# Designing a minibinder for a RiboL-PSP-HEPN domain-containing protein

The target is a RiboL-PSP-HEPN domain-containing protein from Bacillaceae.

Target sequence: MKRRITFSGENKSLEDIVNFYNLCKSALLKYKENIKKGLEIPEEFIGFTPEELDQHFKDKIEELENLICLDLLAAVEAKLRMDYLTRVYNRKKDHLSRIFRHIYKEKAERASLDEDILESWKEQYPQAKKYISDYKGALQLRHWLAHGRYWTPKLGKKYDLLTVYTICKNLVDYLQI

Starting binder: MLSVAEQREAAKSANKQELERMLNSALRQLRAAFAAGVPESEIAEIEGLIEDLVRRIKERSRQ

Backbone model:
């Protein structure tokens, strides 16, 4: 007998992730400002010029933004997988949910995000094609970031935090997941 | 592309890997049929094929 997954309730909203980013960025910038004022300079920053300090914290904020991008992309995957399972468990009657039940019979929770879930959405809702394609493009960034950035990626566009957030938000809002 | 009946016949002698490929093909067929708005009787034929393929995959997995 196949066990149903119980949802943890620990998956983050996109807004929770952005709020955490804003808090962390503010803390980093305040720390930099305190160092510039000469307030108890940590040993590792002794001798830094203001320009070196600015560059150091710019680099740290960029690293934070990469981590937030990963978290946003993972949060969207969780929403897609939870929607898939919810449609199966509640036996919704729409075409997408009928397709998902057939996938579930063999693959269960191991359904492919790309080939099973996203392709089914794209074919049943052709107007969603742009949003799905944008998200799949951003997943190439996720793969690069998650595996240590050791190769030069062939990304068709620049994926900064605002772009990744917009892609994720637009998809979640359009699919109502 | 093979008809649903031809696919059912081919499934009788297929190994697990062939059945898994046939299942993915049948799932694509189902998606396309829904998108094309074909009659429910044609949808049901494809759904029946998918159920047959899933059953056969499970049978092969016991061996």
């Amino acid at each position: 007998m196949k066990r149903r997954i119980t949802f943890s309730g620990e998956n983050k909203s996109l807004e929770d992730i952005v709020n955490f980013y804003n808090l962390c960025k503010s803390a980093l910038l305040k720390y930099k400002e305190n160092i510039k004022k000469g307030l108890e300079i940590p040993e590792e920053f002794i001798g830094f010029t203001p320009e070196e300090l600015d560059q150091h914290f710019k680099d740290k904020i960029e690293e934070l933004e990469n981590l937030i991008c990963l978290d946003l992309l993972a949060a969207v995957e969780a929403k897609l997988r939870m929607d898939y399972l919810t449609r199966v468990y509640n036996r919704k009657k729409d075409h997408l949910s009928r397709i998902f039940r057939h996938i579930y019979k063999e693959k269960a929770e191991r359904a492919s995000l790309d080939e099973d879930i996203l392709e089914s959405w794209k074919e049943q809702y052709p107007q969603a094609k742009k949003y799905i394609s944008d998200y799949k493009g951003a997943l190439q960034l996720r793969h690069w970031l998650a595996h240590g950035r050791y190769w030069t990626p062939k990304l068709g566009k620049k994926y900064d935090l605002l772009t990744v957030y917009t892609i994720c938000k637009n998809l979640v809002d359009y699919l109502q997941i | 592309m093979l008809s649903v009946a031809e696919q059912r016949e081919a499934a009788k002698s297929a190994n697990k890997q062939e059945l898994e490929r046939m299942l993915n093909s049948a799932l694509r067929q189902l998606r396309a049929a829904f998108a094309a708005g074909v009659p429910e009787s044609e949808i049901a034929e494809i759904e029946g094929l998918i159920e047959d393929l899933v059953r056969r995959i499970k049978e092969r997995s016991r061996q």

Every structure and outcome here reflects how a computer model sees the interface, and none comes from an experiment.

## The flank of the interface

What happens if we change K to R at position 58, in the binder's helix 3? Predicted binding is weaker than for the parent, meaning the best design so far, here the starting binder. K58 only grazes the target's K105. Arginine makes a hydrogen bond to that residue's backbone but also lies near the target's K2, and repulsion between these positive charges may outweigh the gain.

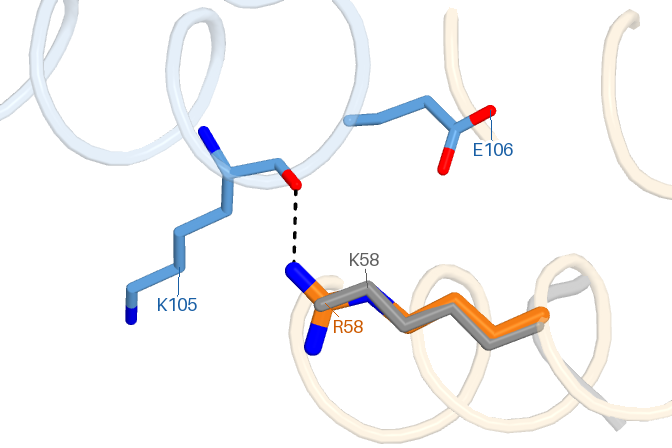
K to R at position 58 beside the target's K105 and E106, with the old side chain gray, the new one orange and target residues blue. Dashes in these pictures mark polar contacts in a single prediction; a bond that most other predictions lack is treated as absent in the text.

How about L to M at position 23, in helix 2? Predicted affinity is about the same, so the parent stays. Methionine, also nonpolar, rests against the target's E106 as leucine does. Elsewhere, the binder's N24 loses its hydrogen bond to the target's K107 and the binder's L27 leaves the target's H102, at no evident net cost.

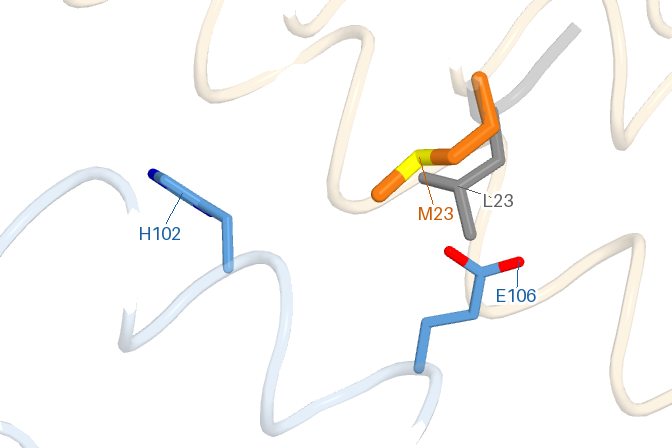
L to M at position 23, with the target's H102 and E106.

## The faces of helices 2 and 3

Suppose we combine N to D at position 24, F to T at position 34 and I to F at position 50? Predicted binding is much weaker, and the model cannot place the binder with confidence. In the parent, N24 hydrogen-bonds to the target's K107, F34 covers its H95, R98 and I99, and I50, in helix 3, leans on its H102. Threonine offers less nonpolar surface and a ring at 50 could crowd H102, but no change can be singled out.

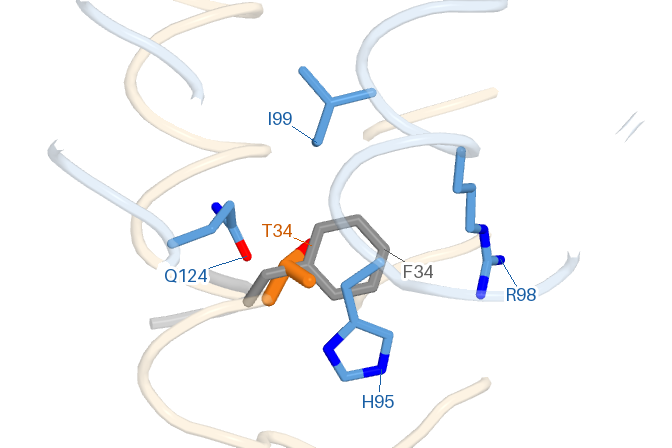
F to T at position 34, with the target's H95, R98, I99 and Q124.

What does E to Q at position 40, in helix 3, do? Predicted affinity falls sharply, leaving no reliable model of the complex. The binder's E40 forms a salt bridge with the target's R98. Glutamine is nearly the same size but neutral, which suggests that the negative charge is what matters.

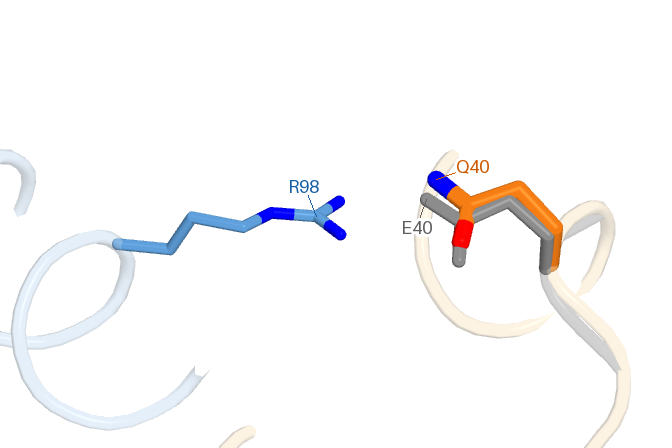
E to Q at position 40, overlaid on the parent's pose, with the target's R98.

And if we reverse a charge in helix 2, with E to K at position 20? Predicted binding hardly moves, and the parent is kept. E20 sits near the target's E106, a like charge. Lysine removes that pairing but only brushes E106, while the binder's R31 loses contact with the target's E119. The apparent repulsion probably costs little.

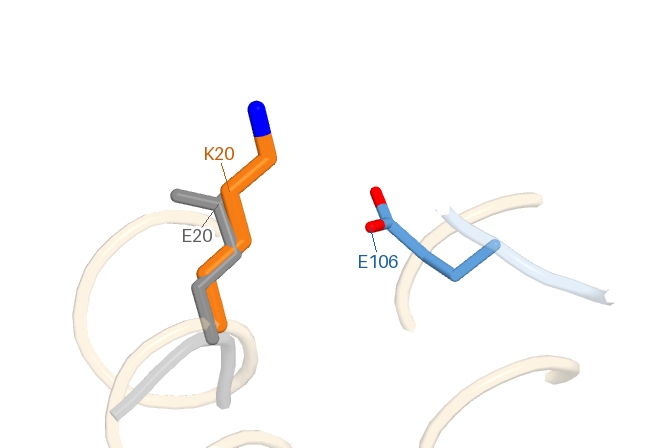
E to K at position 20, with the target's E106.

What comes of R to N at position 31, A to L at position 35 and E to K at position 40 together? Predicted affinity falls steeply, and the binder's placement becomes uncertain. The parent's R31, in helix 2, lies along the target's I99, E119, S120 and E123, forming a salt bridge with E123 and a backbone hydrogen bond with Q124. Asparagine lacks its reach and charge. Leucine adds bulk where A35 skims the target's E123 and Q124, and lysine at 40 would face the target's positive R98. Any of these could contribute.

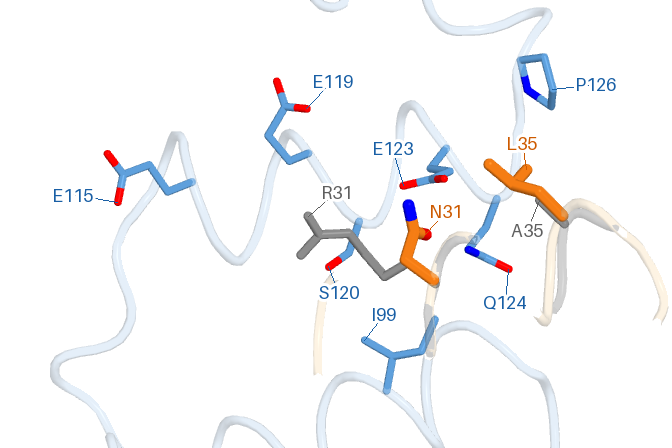
R to N at position 31 and A to L at position 35, overlaid on the parent's pose, with the target's I99, E115, E119, S120, E123, Q124 and P126.

Now what about L to F at position 23, F to L at position 34 and K to R at position 58? Predicted binding is much stronger, and this variant becomes the parent. Where L23 meets only the target's E106, the broader F23 also reaches K107, plausibly using the nonpolar stems of those charged side chains. L34 keeps the target's H95 and I99 but lets go of R98. R58 again bonds to the backbone of the target's K105, now without the close approach to K2. Since that change is unfavorable alone, the gain presumably depends on position 23, position 34 or the combination.

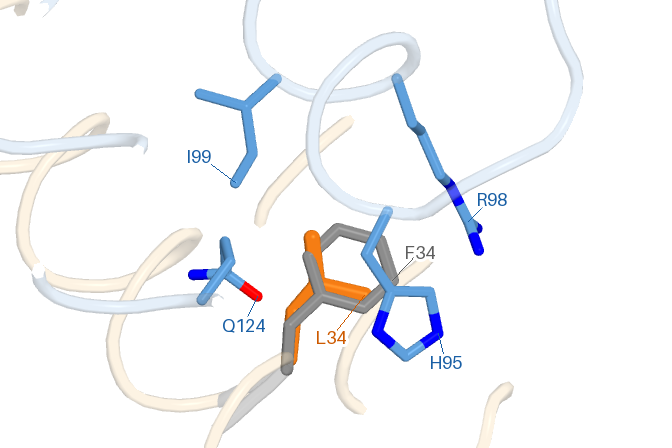
F to L at position 34, with the target's H95, R98, I99 and Q124.

## Nonpolar side chains in and near the interface

Where do F to V at position 23, N to Y at position 24 and I to N at position 50 take this parent? Predicted affinity falls a long way, with no dependable binding arrangement. Valine is probably too short to span the target's E106 and K107 as F23 does. Tyrosine replaces the amide that bonds to K107, and asparagine puts a polar group where I50 meets the target's H102. Their separate effects are unknown.

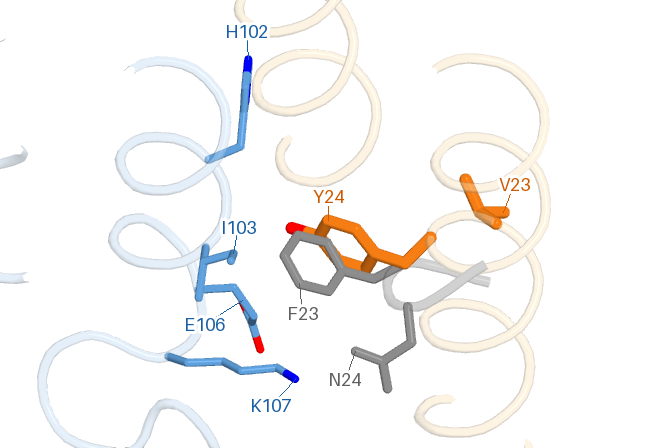
F to V at position 23 and N to Y at position 24, overlaid on the parent's pose, with the target's H102, I103, E106 and K107.

Does L to I at position 53, in helix 3, matter? Predicted binding is essentially unchanged, and we stay with the parent. Neither side chain makes lasting contact with the target, so exchanging these similar residues probably leaves the interface alone.

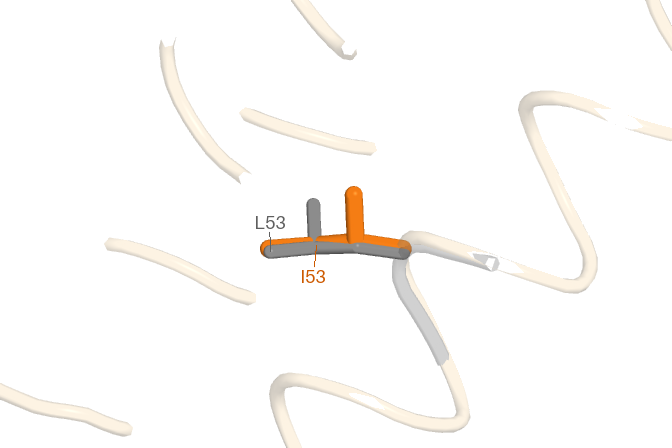
L to I at position 53, with no target residue near enough to draw.

What about I to G at position 43, in the same helix? Predicted affinity falls. Both residues just graze the target's R98, but in the variant the binder's L30 loses contact with the target's I99. The effect may be indirect: glycine tends to loosen helices, and I43 may help support the side chains that meet the target.

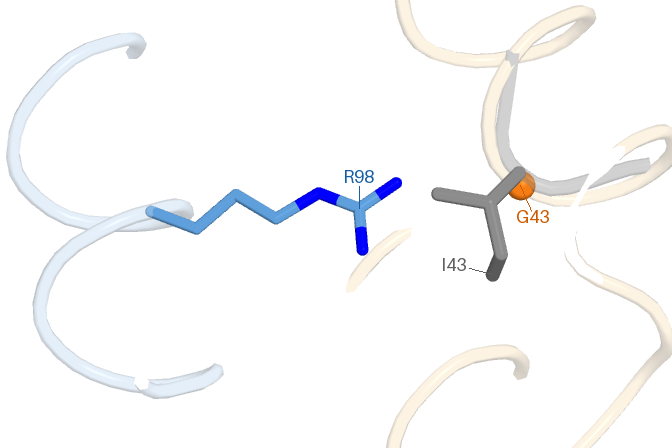
I to G at position 43, with the target's R98.

How does the binder respond to L to F at position 27, in helix 2? Predicted binding is far weaker, and no trustworthy pose emerges. In this parent, L27 nestles against the target's I103. Phenylalanine is also nonpolar, so its larger, rigid ring is the likely difficulty.

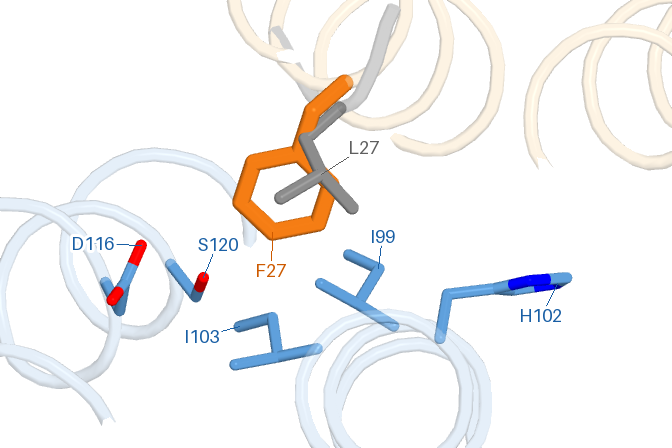
L to F at position 27, with the target's I99, H102, I103, D116 and S120.

One turn along the helix, what follows from L to Q at position 30? Predicted affinity falls heavily, and the model is unsure where the binder sits. L30 lies against the target's I99 and H102. Glutamine would bring an amide to this largely nonpolar contact, probably shedding water without finding good hydrogen-bond partners.

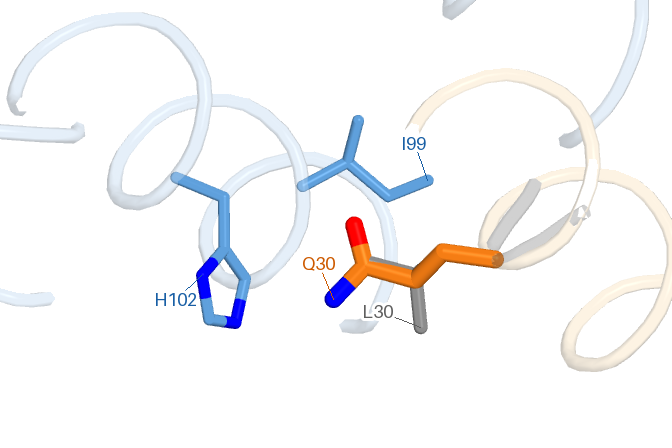
L to Q at position 30, overlaid on the parent's pose, with the target's I99 and H102.

## The middle of helix 2 and its neighbors in helix 3

What is the effect of R to D at position 31? Predicted binding is much weaker, without a credible bound structure. Aspartate is too short to follow arginine's path along the target, and it would bring negative charge toward the target's E119 and E123 in place of the salt bridge.

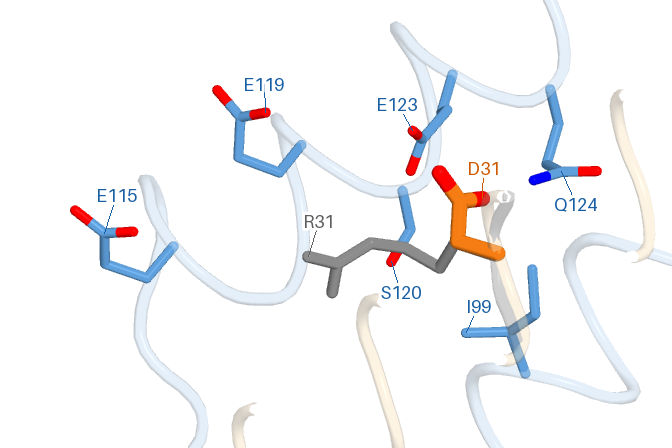
R to D at position 31, overlaid on the parent's pose, with the target's I99, E115, E119, S120, E123 and Q124.

And R to H at position 31? Predicted affinity falls, though less than with aspartate. Histidine still touches the target's I99, S120 and E123, and it contacts and hydrogen-bonds to Q124. However, the E119 contact and the salt bridge are gone, as might be expected of a shorter, mostly neutral residue. The binder's F23 and N24 also lose the target's K107, and a new contact between the binder's V54 and the target's E106 apparently does not compensate.

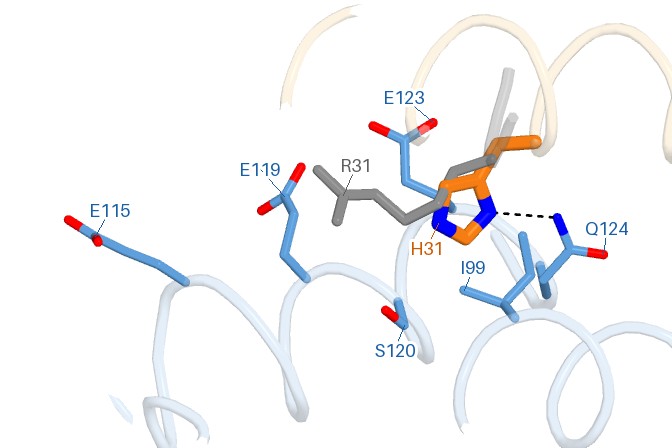
R to H at position 31, with the target's I99, E115, E119, S120, E123 and Q124.

What if we make I to L at position 57, in helix 3? Predicted affinity holds roughly level, so the parent remains. Either side chain sits against the target's E106. The binder's E20 is no longer close to E106, another sign that this like-charge pair matters little.

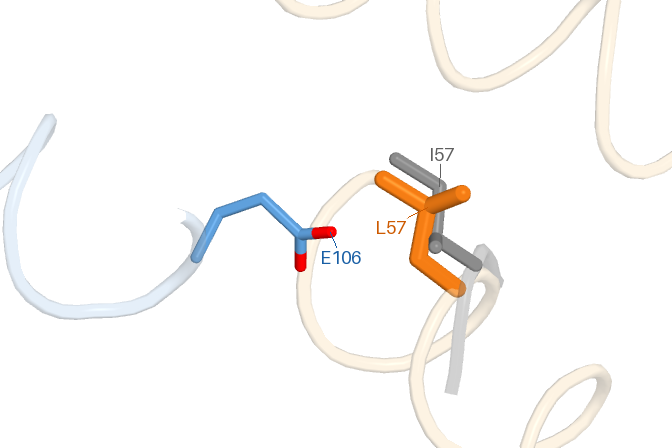
I to L at position 57, with the target's E106.

How do R to E at position 28, R to Y at position 31 and E to P at position 47 fare together? Predicted binding is far weaker, and the complex cannot be modelled with confidence. R28 has no consistent target contact, but tyrosine at 31 gives up the charge that pairs with the target's E123. The binder's E47 forms a salt bridge with the target's R98 and both touches and hydrogen-bonds to its H102. Proline cannot supply those polar bonds and may kink helix 3. We cannot divide the loss among the changes.

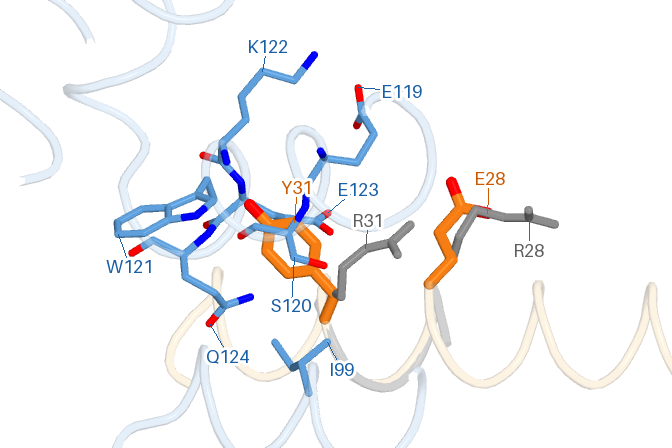
R to Y at position 31 and R to E at position 28, overlaid on the parent's pose, with the target's I99, E119, S120, W121, K122, E123 and Q124.

What does L to I at position 27 bring? Predicted affinity rises, making this variant the parent. L27 meets only the target's I103, whereas I27 also meets H102. The binder's R31 gains hydrogen bonds to the target's S120 and the backbone of its E115. Isoleucine has leucine's volume but branches closer to the backbone, so this spot seems to select for shape, consistent with its poor tolerance of phenylalanine.

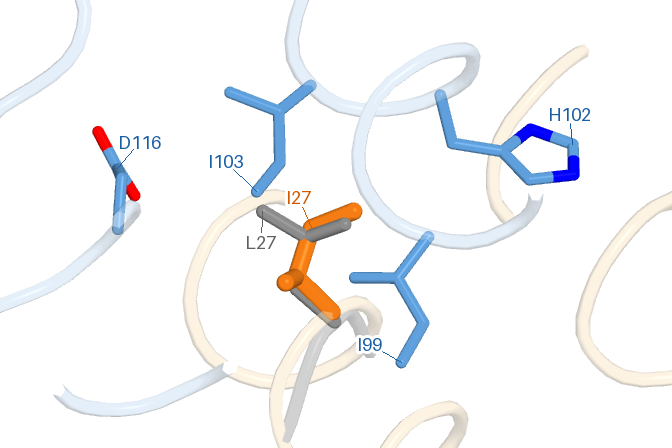
L to I at position 27, with the target's I99, H102, I103 and D116.

What should we expect from R to G at position 31, E to A at position 47 and E to I at position 51? Predicted affinity falls drastically, and the pose is left in doubt. Glycine removes the side chain behind R31's network. Alanine cannot keep E47's bonds to the target's R98 and H102, and isoleucine cannot keep E51's salt bridge from helix 3 to the target's K105. These losses probably add up, though none is isolated.

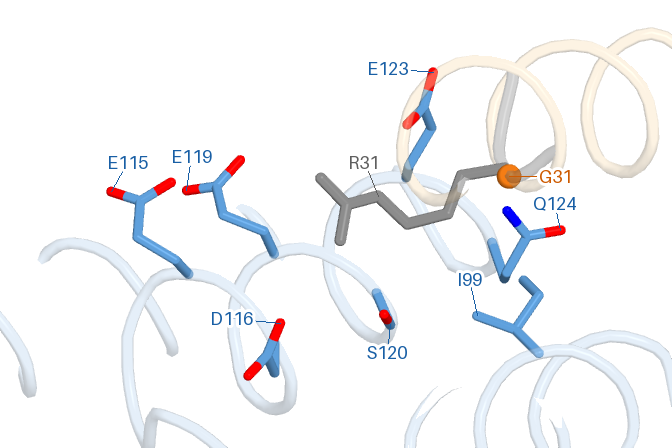
R to G at position 31, overlaid on the parent's pose, with the target's I99, E115, D116, E119, S120, E123 and Q124.

What about A to P at position 32, E to Q at position 47 and E to L at position 51? Predicted binding is much weaker, with no convincing placement on the target. A32 has only glancing contact with the target's E123, but proline could distort helix 2 right beside the binder's R31. The other changes remove the charges that pair with the target's R98 and K105. Helix damage, lost charge or both could be responsible.

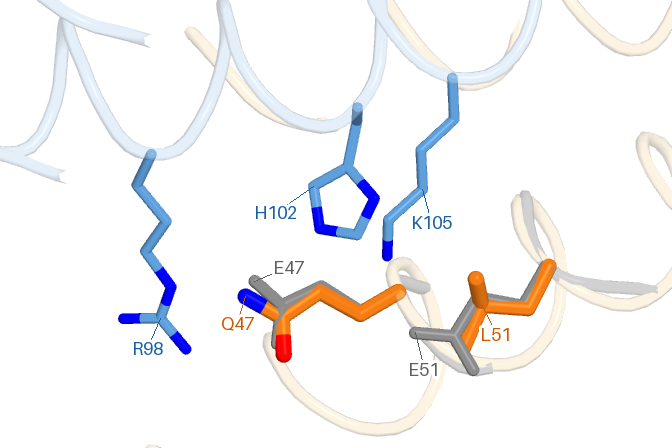
E to Q at position 47 and E to L at position 51, overlaid on the parent's pose, with the target's R98, H102 and K105.

## The interface as a whole

The best design carries L to F at position 23, L to I at position 27, F to L at position 34 and K to R at position 58. Its predicted binding is much stronger than the starting binder's, and its interface is modelled with confidence.

Final binder: MLSVAEQREAAKSANKQELERMFNSAIRQLRAALAAGVPESEIAEIEGLIEDLVRRIRERSRQ

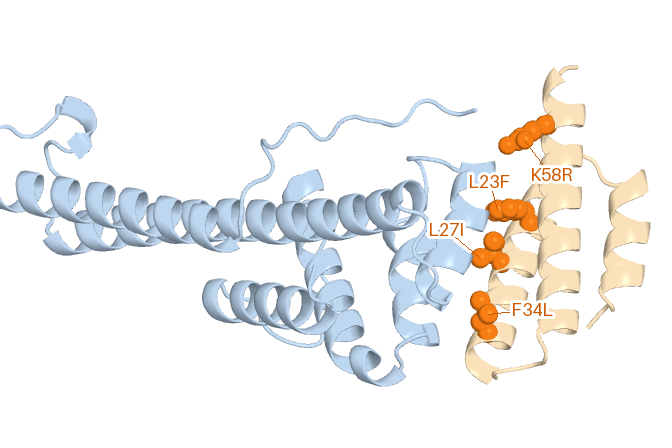
The whole final complex, with the target pale blue, the binder pale orange and the side chains that differ from the start as orange spheres.

The predictions favor a nonpolar strip on the binder's helix 2 against the target's helical H95, I99, H102 and I103: isoleucine at 27, leucine at 30 and leucine at 34. Beside it, the binder's F23 covers the target's E106 and K107, N24 bonds to K107, and I50 meets H102. The support for F23 and L34 comes only as a package with R58, which bonds to the backbone of the target's K105.

Around that strip, the predictions favor complementary charge. Position 31 does best with arginine, long and positive, reaching the target's E115, E119, S120, E123 and Q124. Helix 3 offers glutamates at 40 and 47 to the target's R98 and at 51 to its K105, with the clearest evidence at 40.

Positions 20, 53 and 57 tolerate the changes tried. The predictions argue against an aromatic ring at 27, a polar residue at 30, a shorter or acidic one at 31, loss of charge at 40 and glycine at 43. Proline within the helices also looks risky, though it appears only alongside other changes.